Reshaping a helical minibinder against a bacterial thioesterase

The target is a thioesterase from Burkholderiaceae, or possibly one domain of it. Its binding site combines helical surface, strands and neighbouring loops, with nonpolar patches bordered by charged side chains.

Target sequence: MSREPYSKTIVTRWADIDCNQHMRNSAYSDWATYVRSEWLNEAGFDVRTMVAANLAPVLFEERTRFLKEILLGEHVAIDLQLAGVNHDGSRFHMRQTFRRGDTPCAIYEIKGAWFDIALRRIVAPPPGLLEASDKLERTDDFAHLVSSRE

Starting binder, 94 residues: GKKLTREEREEKLKEMREQFKQFMKMQEKLQENAPDIAKQYIMEENGIEEVSEEDEEEVENLARYIYDNFSRQMNVWMDHYMEKAEEILFERSQ

A model of the two together, with the target as the first chain:
């Protein structure tokens, strides 16, 4: 199985910057969400497709670790790596590192699941989406997620 | 790119309005489901078969987070669609 890096480069804008001339805290979440949405689009699961399938990604936790300041007008690469997945892919941990060149500036992490709105349940993602997820690079500390009930 | 006819622009805008309506329906359904989603997650994370009265505050807090975060996700996704709708409207005015 061959895994590939996934990344998008953004350029910071005035809306991303706080009065201290640094990227504001909420901008990290917004750009990370944008990158994940672009990954979904490229995997064939744009918002329209997901709505038609009653499929929603639900996040339970997000964390941002700030390492270095990001300034207005900087080019920032934001990747997407799989940090964990359970047996059917219904639950996932993902990590997205914000980099200026080779320098990590922030590490954004989420815990989430795929939810079927009609069934009102956490569900395995469709096979095409599971395949796309399997192709993502994994973090060095990747772990298979287990519940206490398994 | 290419300039759309009046009929083509109106059909595209109609499709985008319908898409927006469906996004709003999904957000409403998620709001209704957020407590159930939170409960399912907490039960699995803690290895329990039911949520106790002591866990109800944790469930409620997580449910609120789930809904607020999903609303924020939808706003990021919808910005792209709204930018596209504005482009169509500007082309119409020319």
């Amino acid at each position: 199985m061959s895994r590939e890096p996934y990344s998008k480069t953004i350029v910071t804008r005035w809306a991303d910057i706080d009065c201290n001339q640094h990227m504001r805290n909420s901008a990290y979440s917004d750009w990370a969400t944008y990158v994940r949405s672009e990954w979904l689009n490229e995997a064939g699961f744009d918002v329209r497709t997901m709505v038609a399938a009653n499929l929603a990604p639900v996040l339970f936790e997000e964390r941002t670790r700030f390492l270095k300041e990001i300034l207005l007008g900087e080019h920032v690469a934001i990747d997407l790596q799989l940090a964990g997945v359970n047996h059917d892919g219904s639950r996932f941990h993902m990590r997205q590192t914000f980099r200026r060149g080779d320098t990590p500036c922030a590490i954004y992490e989420i815990k989430g699941a795929w939810f079927d709105i009609a069934l009102r349940r956490i569900v395995a993602p469709p096979p095409g989406l599971l395949e796309a997820s399997d192709k993502l690079e994994r973090t060095d500390d990747f772990a298979h997620l287990v519940s206490s009930r398994e | 790119g290419k300039k759309l006819t009046r009929e083509e622009r109106e059909e595209k805008l109609k499709e985008m309005r319908e898409q927006f309506k469906q996004f709003m329906k999904m957000q409403e359904k998620l709001q209704e489901n957020a407590p159930d989603i939170a409960k399912q997650y907490i039960m699995e994370e803690n290895g329990i078969e039911e949520v106790s009265e002591e866990d109800e505050e944790e469930v409620e807090n997580l449910a609120r987070y789930i809904y607020d975060n999903f609303s924020r996700q939808m706003n990021v996704w919808m910005d792209h669609y709204m930018e596209k709708a504005e482009e169509i409207l500007f082309e119409r005015s020319q």

All structures and binding effects described here are computed predictions, not measurements. Initially, the binder's first helix runs past target V51, F115 and R120, while its second crosses the V58–E62 strand and reaches target T33 and Y34. Each round mutates the incumbent, the best design so far.

When it comes to the first round's E45I and Y65V, predicted binding stays about where it was, and neither is kept. On the second helix, Y65 lies against target F60, E61 and E62 and hydrogen-bonds to E62, whereas valine reaches only F60. Binder R72 gains a salt bridge to target D30, which may compensate. Position 45 only grazes the target either way.

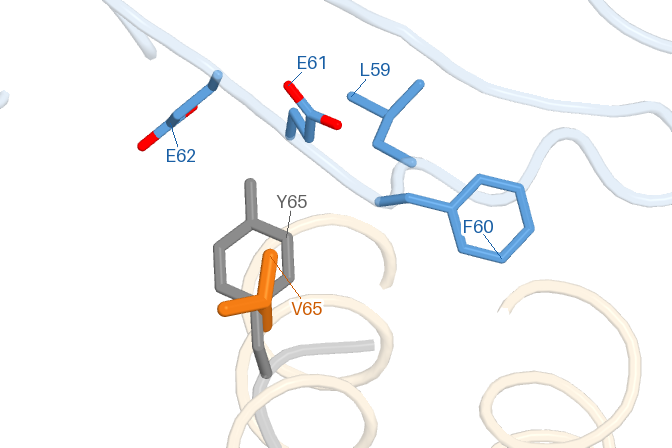
Y65V beside target L59, F60, E61 and E62, with the old side chain gray, the new one orange and target residues blue. These views use one predicted model apiece and draw its polar contacts as dashes; the text follows the consensus of the predictions, so the two can differ.

Assuming the binder acquires E44D and Y65F, the modelled complex is about as stable as before, so the start remains the incumbent. The shorter acid on the first helix trades a salt bridge with target R91 for one with R149. Phenylalanine gives up the hydrogen bond to target E62 but extends the ring's packing to L59.

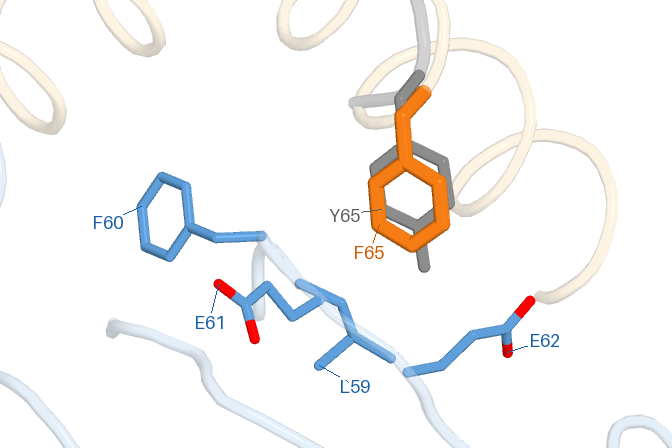
Y65F with target L59, F60, E61 and E62.

For L30M with I37W, the predicted consequence is a loss, and both are discarded. On the first helix, residue 30 moves from target F115 to V58, and residue 37 exchanges target F60 for I117. Binder N33 also leaves target F115, suggesting that the bulky indole may unsettle this nonpolar patch.

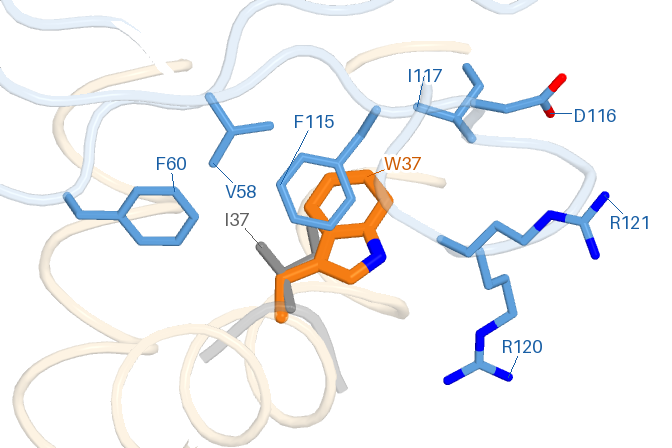
I37W among target V58, F60, F115 and I117.

With M43D and E49D, binding is predicted to get worse, and the incumbent stands. Neither original residue touches the target steadily. D49, in a binder loop, forms a salt bridge with target R149, which D43 merely brushes, while binder E44 stops packing against target R91. The contacts do not clearly explain the decline.

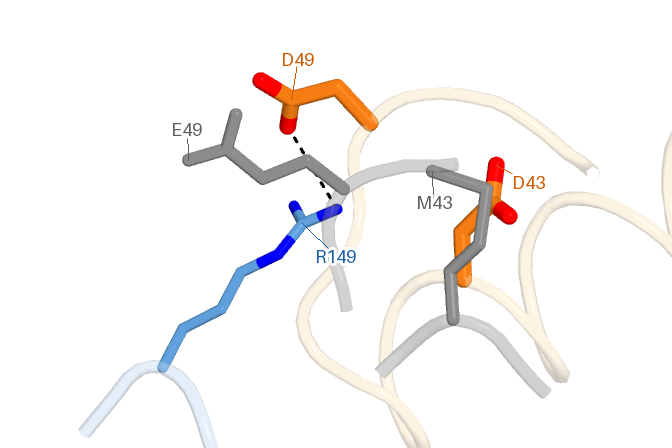
M43D and E49D near target R149.

If the binder takes Y65F and N69R, the complex is expected to be more stable, and this design becomes the incumbent. F65 again covers target L59 through E62. One helical turn along, arginine keeps asparagine's contact with target L59 and takes over the salt bridge to E62 from binder R72. Since Y65F brought no gain alongside E44D, a long cation beside this acidic strand is the likelier contributor, though it is not tested alone.

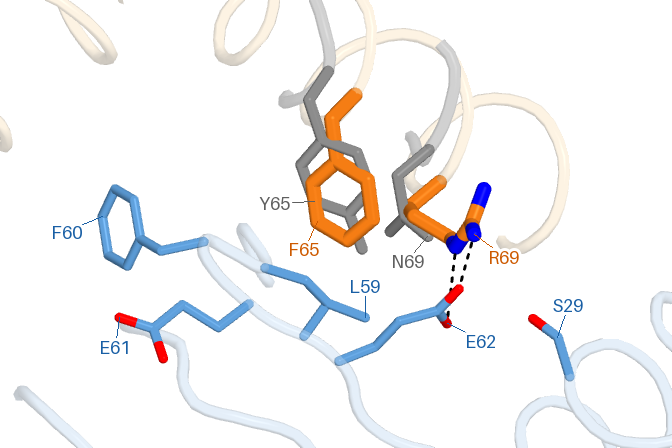
Y65F and N69R with target S29, L59, F60, E61 and E62.

Q19R and E44L together bring a predicted loss and are dropped. Q19 hydrogen-bonds to target R48; arginine instead pairs with target D46 but sets its positive charge close to R48. Leucine at 44 forfeits the salt bridge to target R91, making only a backbone hydrogen bond to S147. Both changes plausibly suit these basic surroundings poorly.

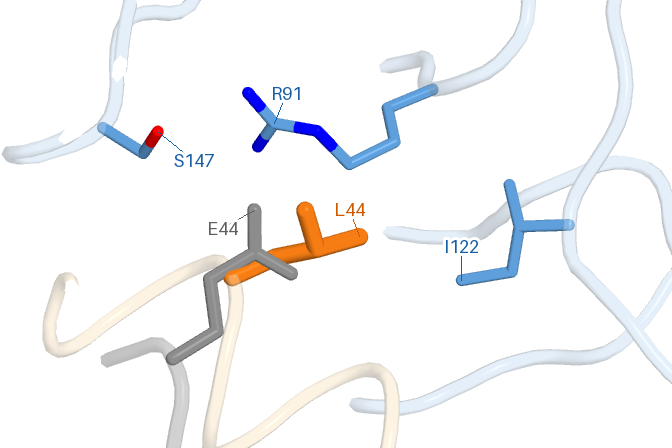
E44L near target R91, I122 and S147.

As for Y41W and V76F, modelled binding is essentially unchanged, and neither is adopted. Tryptophan keeps tyrosine's packing on target F60 but loses its hydrogen bond to E61. On the second helix, phenylalanine adds target D30 to valine's contacts with T33 and Y34. The effects may cancel, or both may be small.

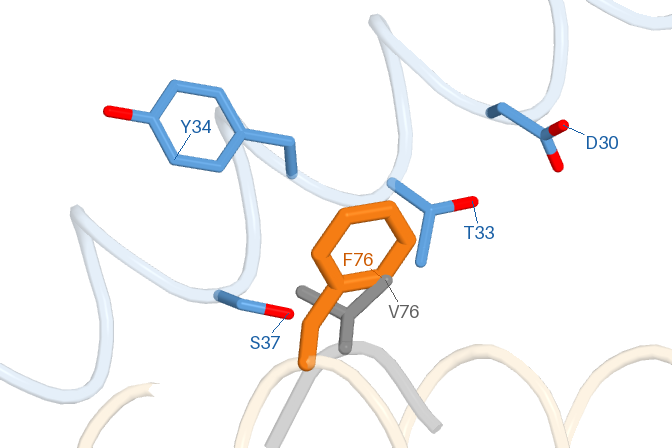
V76F against target D30, T33, Y34 and S37.

Given Y41V and R72N, the complex is predicted to be less stable, so the incumbent is retained. Valine still touches target F60 but cannot hydrogen-bond to E61. Asparagine replaces the salt bridge from binder R72 to target D30 with a hydrogen bond to T33. Losing either the ring or the charge could be responsible.

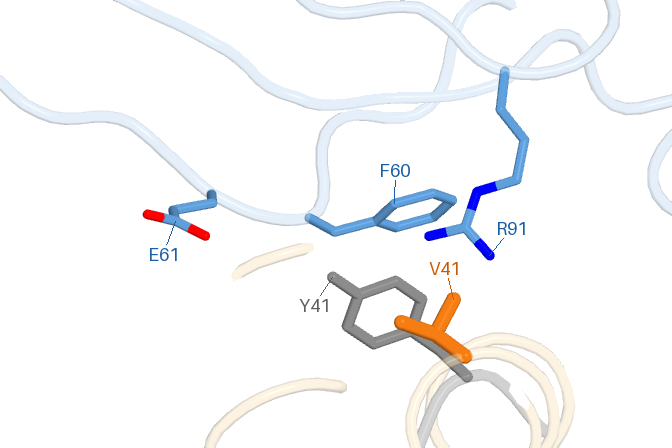
Y41V with target F60, E61 and R91.

The computed consequence of M26H and N33A is a gain, and both are carried forward. Histidine keeps most of methionine's packing, including target V51 and I117, and adds a hydrogen bond to the backbone of target L55. Alanine stays against target F115 while giving up asparagine's contacts with R120. A polar anchor and reduced bulk may each help seat the first helix.

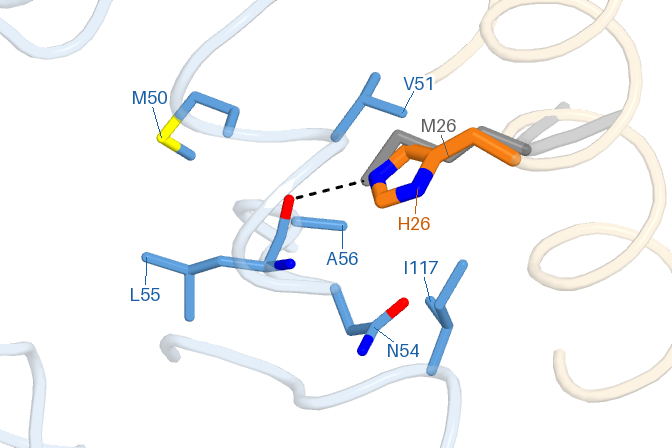
M26H among target V51, N54, L55, A56 and I117.

With Y41M and Q73H, binding is predicted to get much worse, and the pair is rejected. Y41 touches target F60, E61 and R91 and hydrogen-bonds to E61; methionine retains only F60. Histidine at 73 stays on target T33 but swaps P57 for L59, and a hydrogen bond to S37 for one to R36. Both helices lose established contacts, so the cost cannot be assigned to either.

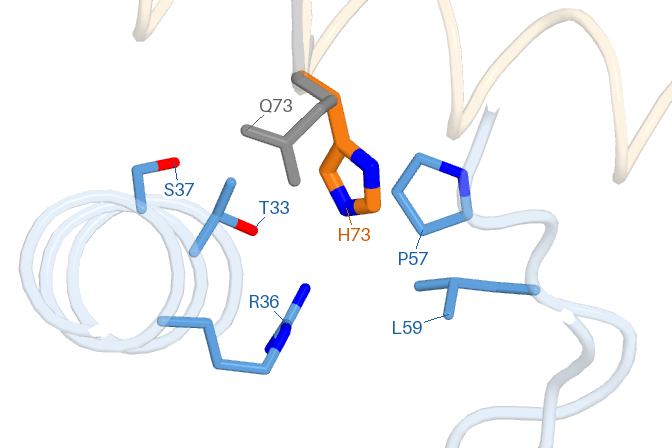
Q73H with target T33, R36, S37, P57 and L59.

Should the binder acquire Y41W and W77Y, the modelled complex is less stable, and the incumbent stays. W41 loses target E61 but reaches K111 and A113. W77 rests on target V47, M50 and P57, whereas the smaller tyrosine makes no lasting contact. Because Y41W was tolerated alongside V76F, the vacated nonpolar patch is the more probable cause.

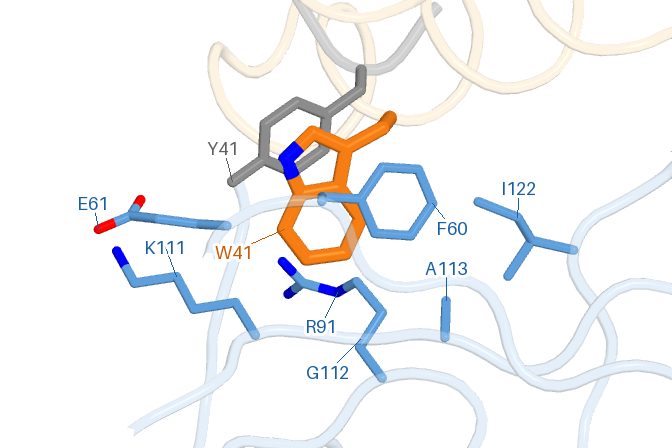
Y41W among target F60, E61, R91, K111 and A113.

For I37A with H80L, the predicted effect is a gain, and both enter the incumbent. Alanine leaves target V58 and F60 but keeps F115, while binder E32 gains a salt bridge and a backbone hydrogen bond with target R120. Late in the second helix, leucine trades histidine's contact with target N41 for packing on Y34, S37 and E38. Less crowding at 37 and better nonpolar cover at 80 are both plausible explanations.

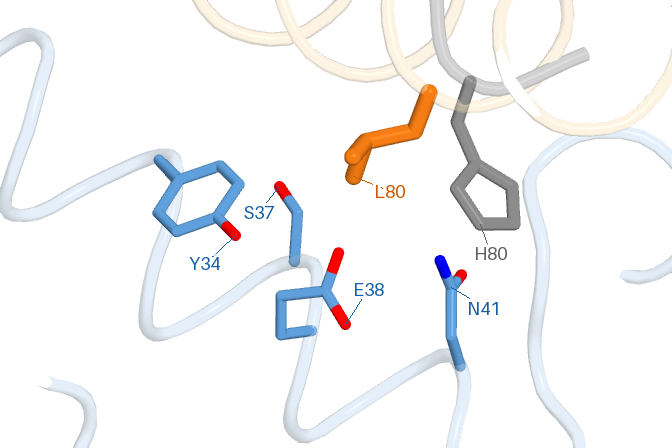
H80L against target Y34, S37, E38 and N41.

When it comes to K12L and I66V, predicted binding remains about level, and neither is retained. Position 12 has no steady contact with the target in either form. Valine preserves isoleucine's packing on target V58 and F60, so the extra carbon appears dispensable.

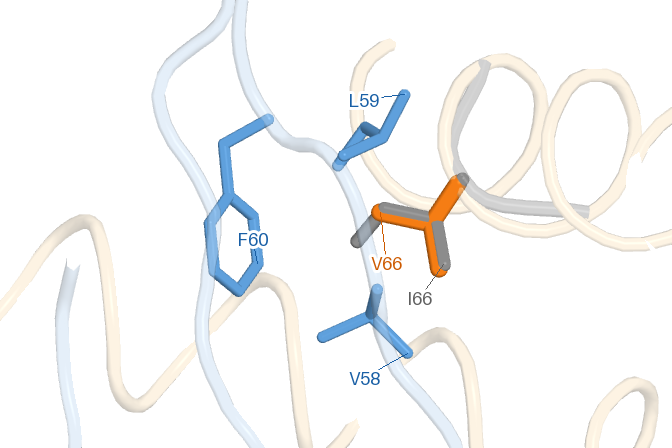
I66V over target V58, L59 and F60.

Assuming F65D and Y81H, the complex is expected to be about as stable as before, leaving the incumbent in place. Aspartate abandons all of the ring's contacts with target L59 through E62, but binder R69 gains hydrogen bonds to the backbone of target L59 and F60, perhaps making up the difference. Histidine at 81 keeps tyrosine's contact with target R48 and adds V47.

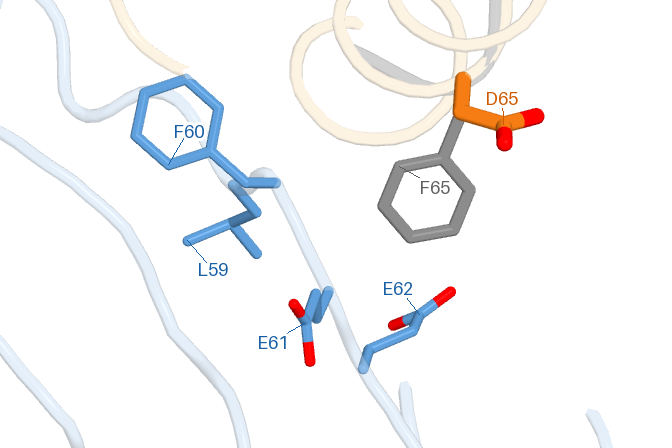
F65D beside target L59, F60, E61 and E62.

Q22E and V76I make no clear difference to predicted complex formation and are not kept. Residue 22 only skims target V51, charged or not. Isoleucine at 76 adds target D30 to T33 and Y34, as phenylalanine did, again without evident benefit.

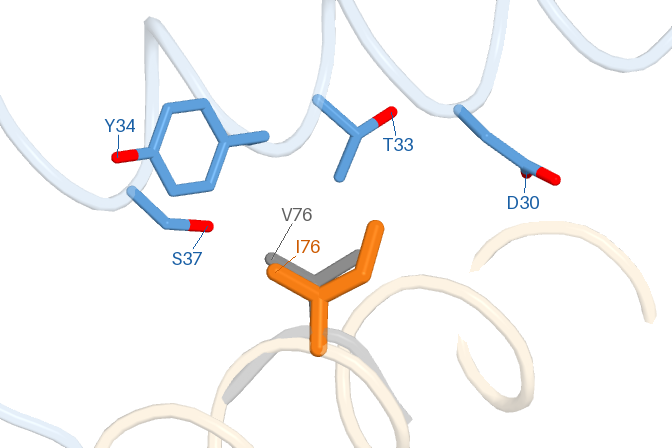
V76I against target D30, T33, Y34 and S37.

The best design overall comes from the twelfth round and carries M26H, N33A, I37A, Y65F, N69R and H80L. It is predicted to bind far better than the start, with a confidently modelled interface.

Final binder: GKKLTREEREEKLKEMREQFKQFMKHQEKLQEAAPDAAKQYIMEENGIEEVSEEDEEEVENLARFIYDRFSRQMNVWMDLYMEKAEEILFERSQ

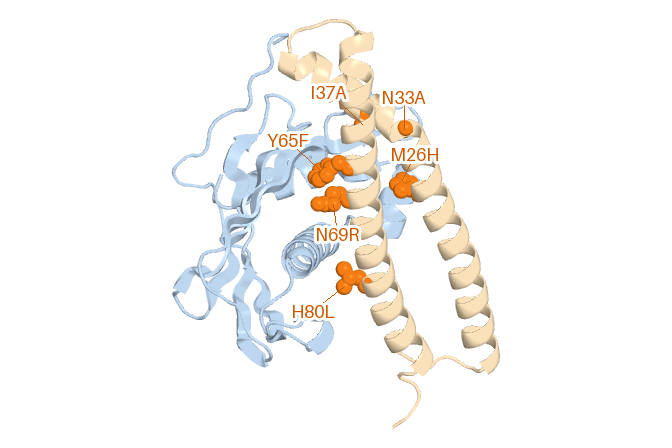
The whole final complex, with the target pale blue, the binder pale orange and side chains that differ from the start as orange spheres.

Because mutations came in pairs, the preferences of individual positions are inferences. Along the binder's first helix, the predictions favor histidine at 26 to reach the backbone of target L55, small residues at 33 and 37 against target F115, and tyrosine at 41 spanning target F60 and E61. Acids at binder positions 32, 36 and 44 complement target R120 and R91. Along the second helix, they favor arginine at 69 for target E62, glutamine at 73 for target S37 and P57, tryptophan at 77 over target V47, M50 and P57, and leucine at 80 against target Y34. Binder positions 22, 65, 66 and 76 appear more permissive.

The predictions argue against great bulk at binder position 37, a nonaromatic residue at 41, a smaller ring at 77, and either a cation beside target R48 or a nonpolar replacement for the acid at 44. Extra salt bridges or packing contacts do not by themselves ensure better predicted binding.